Researcher: The target is DNA primase from Gammaproteobacteria, and the binder is a nanobody.

Target sequence: MAGRIPRVFINDLLARTDIVDLIDARVKLKKQGKNFHACCPFHNEKTPSFTVNGEKQFYHCFGCGAHGNAIDFLMNYDKLEFVETVEELAAMHNLEVPFKQAAAPARSSAIRGKRFIS

Starting design: QVQLVESGGGLVQAGGSLRLSCAASGATSSLSSVTWFRQAPGKEREFVAAVSLPGDITTYLPSVKGRFTISRDNAKNTVYLQMSSLKPEDTAVYYCGGIKGGGVPRGRGIDYWGQGTQVTVSS

Structure prediction before any mutation:
């Protein structure tokens, strides 16, 4: 299922999405220099360790290790599978997901957060 | 399993500089971040600086921002903390901690701890 979505479409969705705005709508962010901070929505803490960077379009929690792009955030925060998340994000931009004919190599849970580094 | 070893601590005069190293060995591809903490006698351990390995995000304790710089050498699997304009208040045992990668929260904080390196700043 996940491998049936063209990579170019996923990249286009990410390019259309500002992760700072997406996250701020759900978790109130406070700007500090080039980064935005909050207490992490994925573990219990009193000291802010959840960090979002607008230039890199990436988040990382230095308390629990949660990290990723906008799709990863929605999967973790809304507890959605990859295809559901892509459909939700596409709907936010008034787009329909263009599923391809043949199954492609998947990237489901293995896609989370690692795509931008390696 | 990842092992972390700190080095580079010592005694330095106020205003001086030191560079701490956190050398990682073992299954280092599993690390998602390296964080420096410090603990002064009688105080709780406090966050100092961190770098995420995916995304290369850095963050600093406000009181060290502008004086400390975190960096890394991926070829050596080493994260550095360059400390300059040191103050007596920076005196502490400095620890590096590593978080296991994957991006999915697991309810655990730091997965790997080093043994610490003493930094002493004399006035």
């Amino acid at each position: 299922m996940a491998g049936r979505i063209p990579r170019v479409f996923i990249n286009d969705l990410l390019a259309r999405t500002d992760i700072v705005d997406l996250i701020d709508a759900r978790v109130k962010l406070k700007k500090q220099g080039k980064n935005f901070h909050a207490c992490c929505p994925f573990h219990n803490e009193k000291t802010p360790s959840f960090t979002v960077n607008g230039e890199k379009q990436f988040y990382h929690c230095f308390g629990c290790g949660a990290h990723g792009n906008a799709i990863d955030f929605l999967m973790n925060y809304d507890k959605l599978e990859f295809v559901e998340t892509v459909e939700e994000l596409a709907a936010m931009h008034n787009l329909e997901v263009p599923f391809k004919q043949a199954a492609a190599p998947a990237r489901s849970s293995a896609i989370r957060g690692k795509r931008f580094i390696s | 399993q990842v092992q972390l070893v700190e080095s580079g601590g010592g005694l330095v005069q106020a205003g001086g500089s030191l560079r701490l190293s956190c050398a990682a060995s073992g299954a280092t591809s599993s690390l998602s971040s390296v964080t420096w903490f410090r603990q002064a006698p009688g105080k709780e351990r406090e966050f100092v600086a961190a770098v995420s390995l995916p995304g290369d995000i850095t963050t600093y304790l406000p009181s060290v921002k502008g004086r400390f710089t975190i960096s890394r050498d991926n070829a050596k699997n080493t994260v550095y903390l360059q400390m300059s304009s040191l103050k007596p208040e920076d005196t502490a045992v400095y620890y590096c901690g590593g978080i296991k990668g994957g991006g999915v929260p697991r309810g655990r904080g730091i997965d790997y701890w080093g043994q610490g390196t003493q930094v002493t700043v004399s006035s």

How does the nanobody sit?

Modeller: Structures and effects alike are computed, not measured, resting on a model's assessment of the predicted interface. Numbering is sequential along each chain, not by an antibody scheme.

The nanobody surrounds the target's F62 with S33 of CDR1, A50, S52, I57 and T59 of CDR2, and I99 of CDR3. Its P54 lies against target F58 and H67, and its D56 forms a salt bridge with target K56. Backbone hydrogen bonds tie CDR2 to target N35 and K56, and CDR3 to target H67.

Researcher: The first step makes A50K and L53I in CDR2. What happens?

Modeller: The variant is a poorer predicted binder. A50 rests against target F62, while L53 has no steady contact. A long, charged lysine may fit badly beside that ring, but no reliable pose emerges to confirm it.

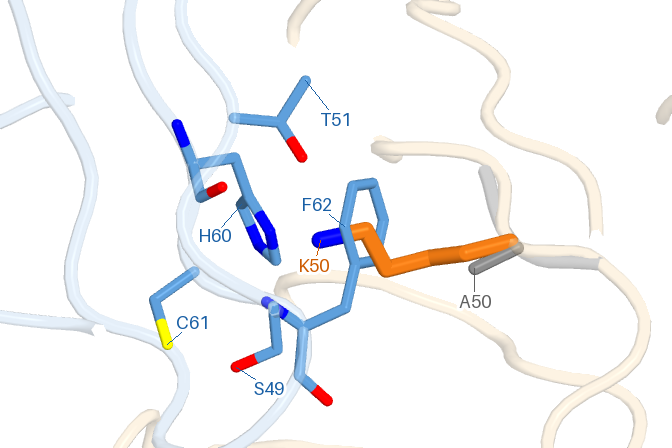
A50K is overlaid on the earlier pose near target H60 and F62, with the old side chain gray, the new one orange and target residues blue. Throughout, dashed lines are the polar contacts of just the one model drawn; some don't hold up in repeat predictions, and the text doesn't count them.

Researcher: What about S32T in CDR1 with V104Y in CDR3?

Modeller: Together they are predicted to impair binding. S32 only grazes target H60, G65 and H67, and V104 has no consistent partner. The variant's placement is uncertain, and these contacts don't explain the loss.

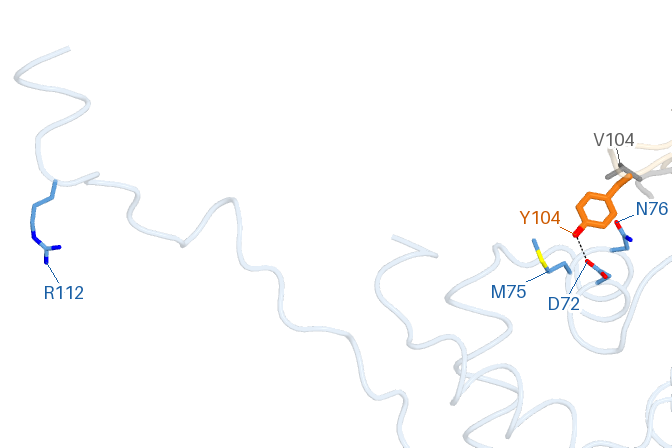
V104Y is shown with target D72, M75 and N76.

Researcher: And T59W in CDR2 with R108H in CDR3?

Modeller: This step is predicted to be damaging. T59 leans on target F62, and R108 brushes target G63 and C64. Tryptophan could crowd the phenylalanine, though the new contacts are unresolved.

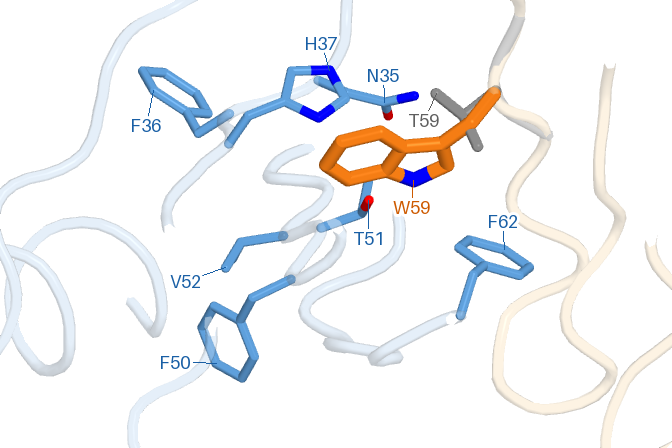
T59W is overlaid on the earlier pose near target N35, H37 and F62.

Researcher: How do S52F and G55W in CDR2 fare?

Modeller: The result is expected to be a weaker binder. S52 nestles against target H60 and F62, and the G55 backbone hydrogen-bonds to target K56. No dependable pose remains, perhaps because two aromatic rings cannot fit where such small residues sit.

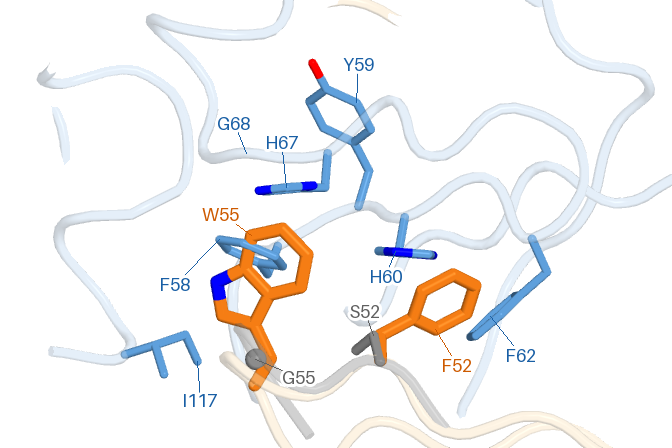
S52F and G55W are overlaid on the earlier pose near target F58, H60 and F62.

Researcher: What follows from L53Q in CDR2 and G103M in CDR3?

Modeller: They are predicted to destabilize the complex. L53 has no steady contact to lose, but G103 hydrogen-bonds to target H67, backbone to backbone. Methionine might disturb that bond without replacing it, although the variant cannot be placed reliably.

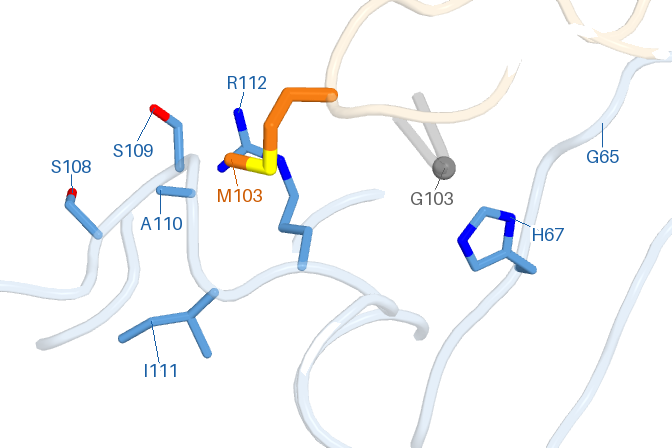
G103M is overlaid on the earlier pose near target G65 and H67.

Researcher: What about S32T in CDR1 with I99L in CDR3?

Modeller: This is a far better predicted binder and becomes the current lead. Where serine only grazed the target, T32 hydrogen-bonds to its H60 and H67, adds a backbone hydrogen bond with H60, and lies against G65. I99 touched target F62, C64 and G65; L99 touches F62 and G63. The bond between binder G103 and target H67 is lost.

Threonine's branch may hold its hydroxyl toward the histidines. Yet S32T also belonged to a losing pair, so its partner matters and it cannot take sole credit.

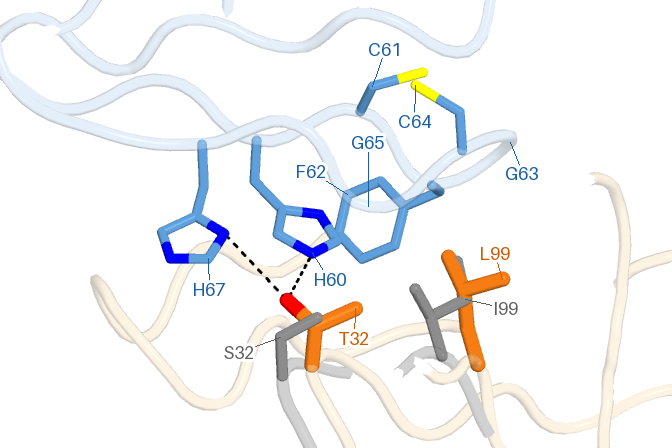
I99L and S32T are shown with target H60, F62, G63 and H67.

Researcher: On that lead, what do S52Y and G55N in CDR2 do?

Modeller: They are predicted to impair binding severely. S52 still sits against target H60 and F62, while G55 now just skims target K56 and F58. The new pose is uncertain, but a ring at binder position 52 may again be too bulky.

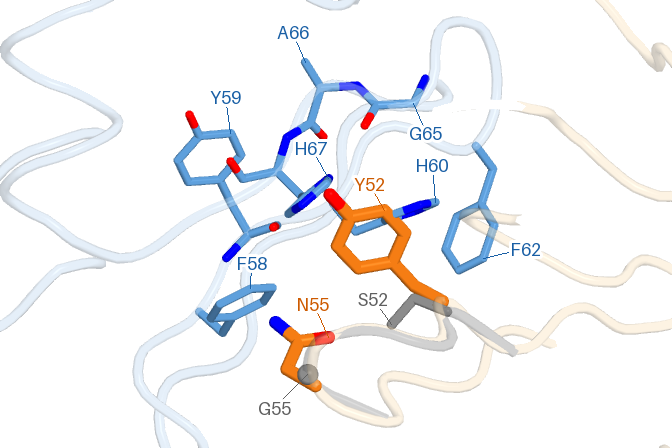
S52Y and G55N are overlaid on the earlier pose near target F58, H60 and F62.

Researcher: And T58R in CDR2 with G103R in CDR3?

Modeller: The pair is predicted to be advantageous, and both join the current lead. G103 had only fleeting contact with target H67 and N76; R103 makes a salt bridge with target D72 and a backbone hydrogen bond with N76. R58 keeps threonine's backbone bond with target N35 but brings positive charge near target K56. The contacts suggest R103 supplies the gain, though neither change appears alone.

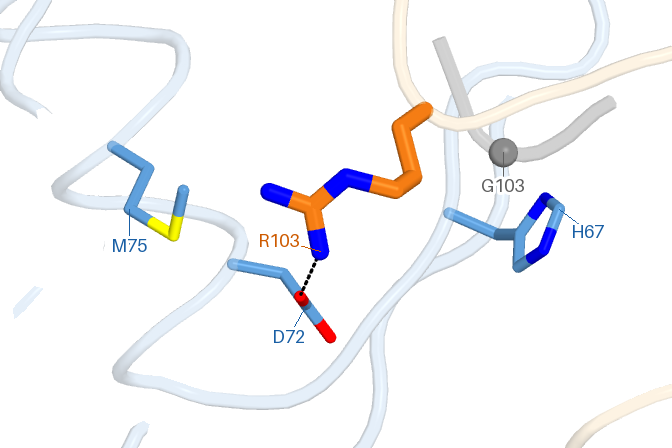
G103R is shown with target H67, D72 and M75.

Researcher: How about A50L and I57N in CDR2?

Modeller: Expect a much weaker binder. Both original residues touch target F62, and I57 also spans target T51, N53, F58 and Y59. Without a trustworthy pose, I can only infer that asparagine gives up broad nonpolar packing while leucine may crowd the ring.

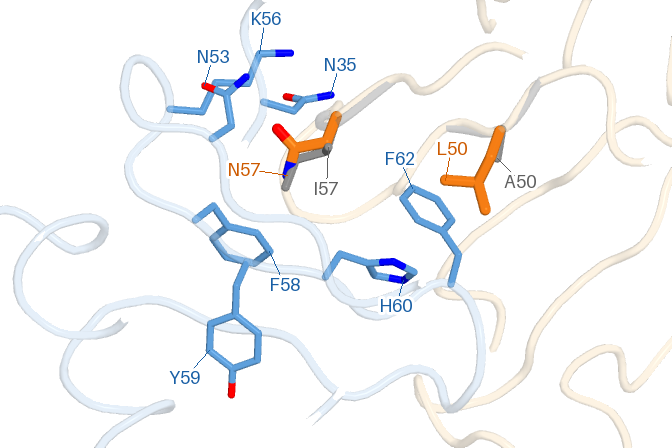
I57N and A50L are overlaid on the earlier pose near target N53, F58, Y59 and F62.

Researcher: What do G102L and G109L do in CDR3?

Modeller: They are predicted to be highly damaging. G102 lightly touches target G65, A66 and H67, and G109 grazes target G63. The variant finds no convincing pose; the loop may need glycine's flexibility or small size.

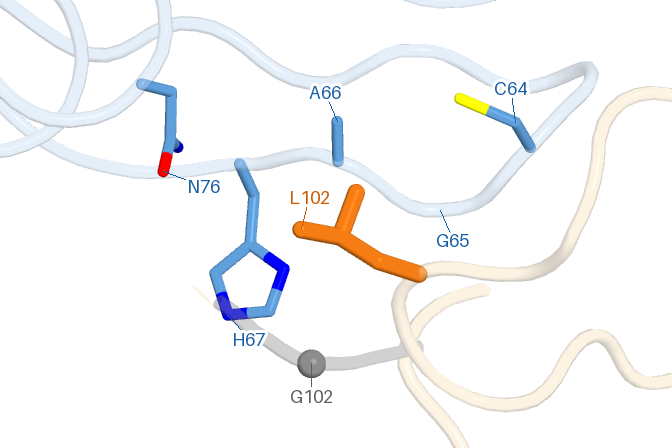
G102L is overlaid on the earlier pose near target G65, A66 and H67.

Researcher: And S33F in CDR1 with R103L in CDR3?

Modeller: That gives a far poorer predicted binder. S33 abuts target F62, where another ring may not fit, and leucine cannot keep R103's salt bridge with target D72. With the new arrangement unclear, either could be responsible.

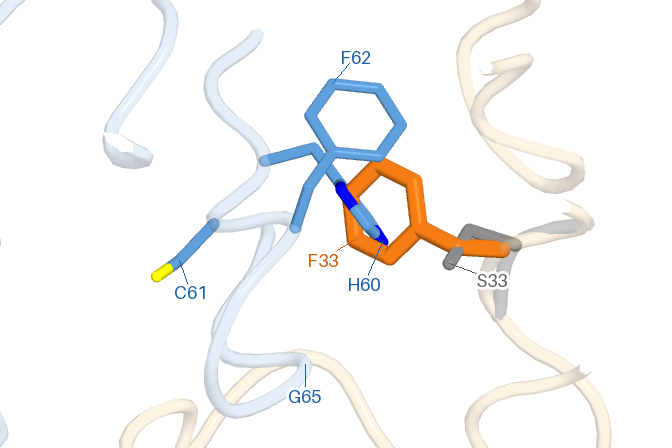
S33F is overlaid on the earlier pose near target H60 and F62.

Researcher: What about P54H in CDR2 with G102T in CDR3?

Modeller: This step is predicted to destabilize the complex greatly. P54 offers a rigid, nonpolar ring to target F58 and H67, while G102 skims the stretch from target G65 to H67. Both changes could reshape their loops, but there is no reliable geometry to inspect.

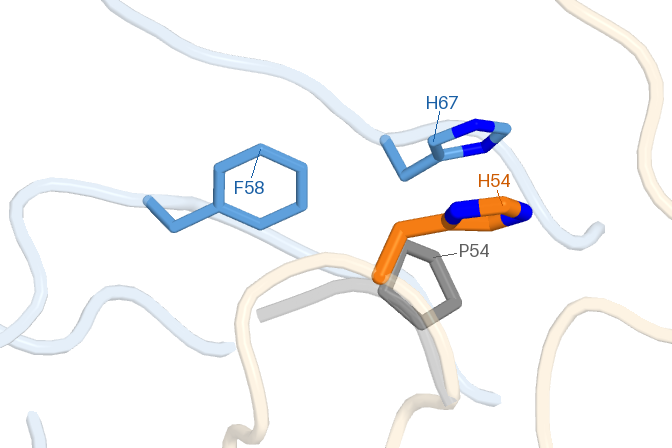
P54H is shown with target F58 and H67.

Researcher: How do A50V in CDR2 and L99H in CDR3 fare?

Modeller: They are predicted to impair binding sharply. In the current lead, A50 meets target F62, and L99 covers target F62 through G65. Valine adds bulk and histidine adds polarity, either of which might spoil that fit; the resulting pose is unresolved.

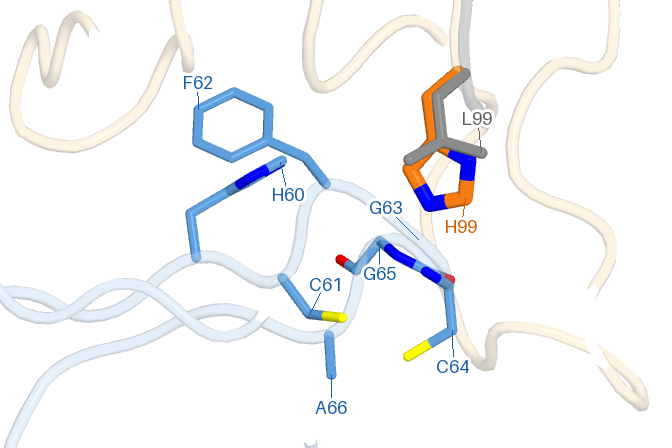
L99H is overlaid on the earlier pose near target F62, G63, C64 and G65.

Researcher: And V51Y with S52T in CDR2?

Modeller: The variant is expected to be a much weaker binder. V51 hardly reaches target F62, whereas S52 lies against both it and target H60. Even an extra methyl may be too much there, or tyrosine may distort the loop. No dependable pose separates these ideas.

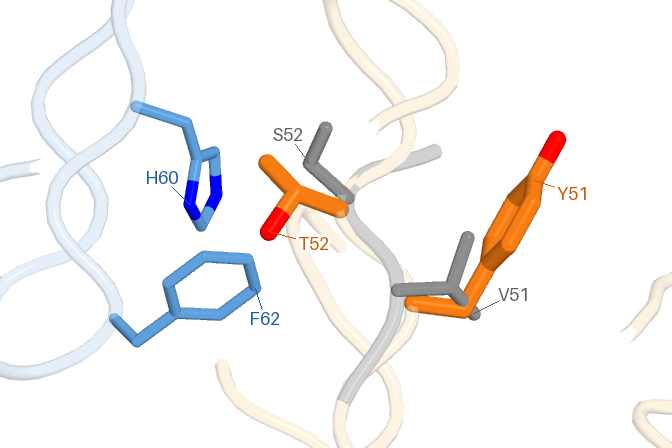
S52T and V51Y are overlaid on the earlier pose near target H60 and F62.

Researcher: What about T59V in CDR2 with P105G in CDR3?

Modeller: These are predicted to improve binding, and both are kept. V59 stays against target F62, exchanging threonine's hydroxyl for a methyl, which plausibly suits the ring without tryptophan's bulk. P105 rested on target F42 and A66, whereas G105 only brushes target C64 and A66. That reduced contact doesn't explain a gain, and neither change is isolated.

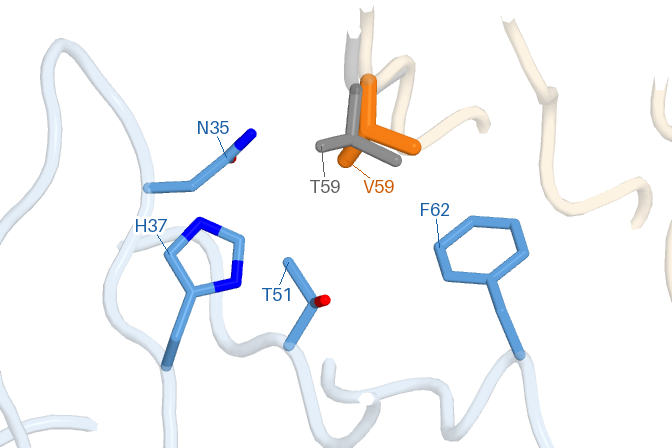
T59V is shown with target N35, H37, T51 and F62.

Researcher: Which design is best overall?

Modeller: The one carrying S32T, T58R, T59V, I99L, G103R and P105G, a far better predicted binder than the start, with a confidently modelled interface.

Final design: QVQLVESGGGLVQAGGSLRLSCAASGATSSLTSVTWFRQAPGKEREFVAAVSLPGDIRVYLPSVKGRFTISRDNAKNTVYLQMSSLKPEDTAVYYCGGLKGGRVGRGRGIDYWGQGTQVTVSS

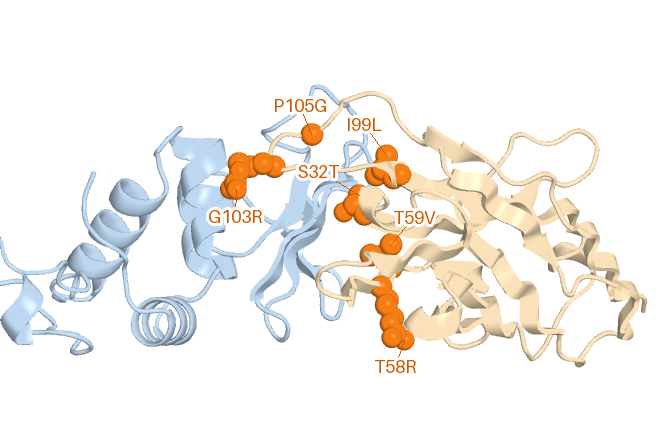
The whole final complex has the target in pale blue, the binder in pale orange and side chains that differ from the start as orange spheres.

Researcher: What does this target want from a binder?

Modeller: The predictions favor a close fit around target F62: small residues at binder positions 33, 50 and 52, and aliphatic ones at 57, 59 and 99. Around that core, they favor T32 hydrogen-bonding to target H60, P54 against target F58 and H67, D56 paired with target K56, and a backbone bond between position 58 and target N35. Arginine appears to suit position 103, retaining its backbone bond with target N76, although the salt bridge with target D72 is absent from the final model.

They disfavor added bulk at binder positions 33, 50 and 52, polar replacements at 57 and 99, and replacing P54, G55, G102 or G109. Because every change came in a pair, each of these preferences remains an inference.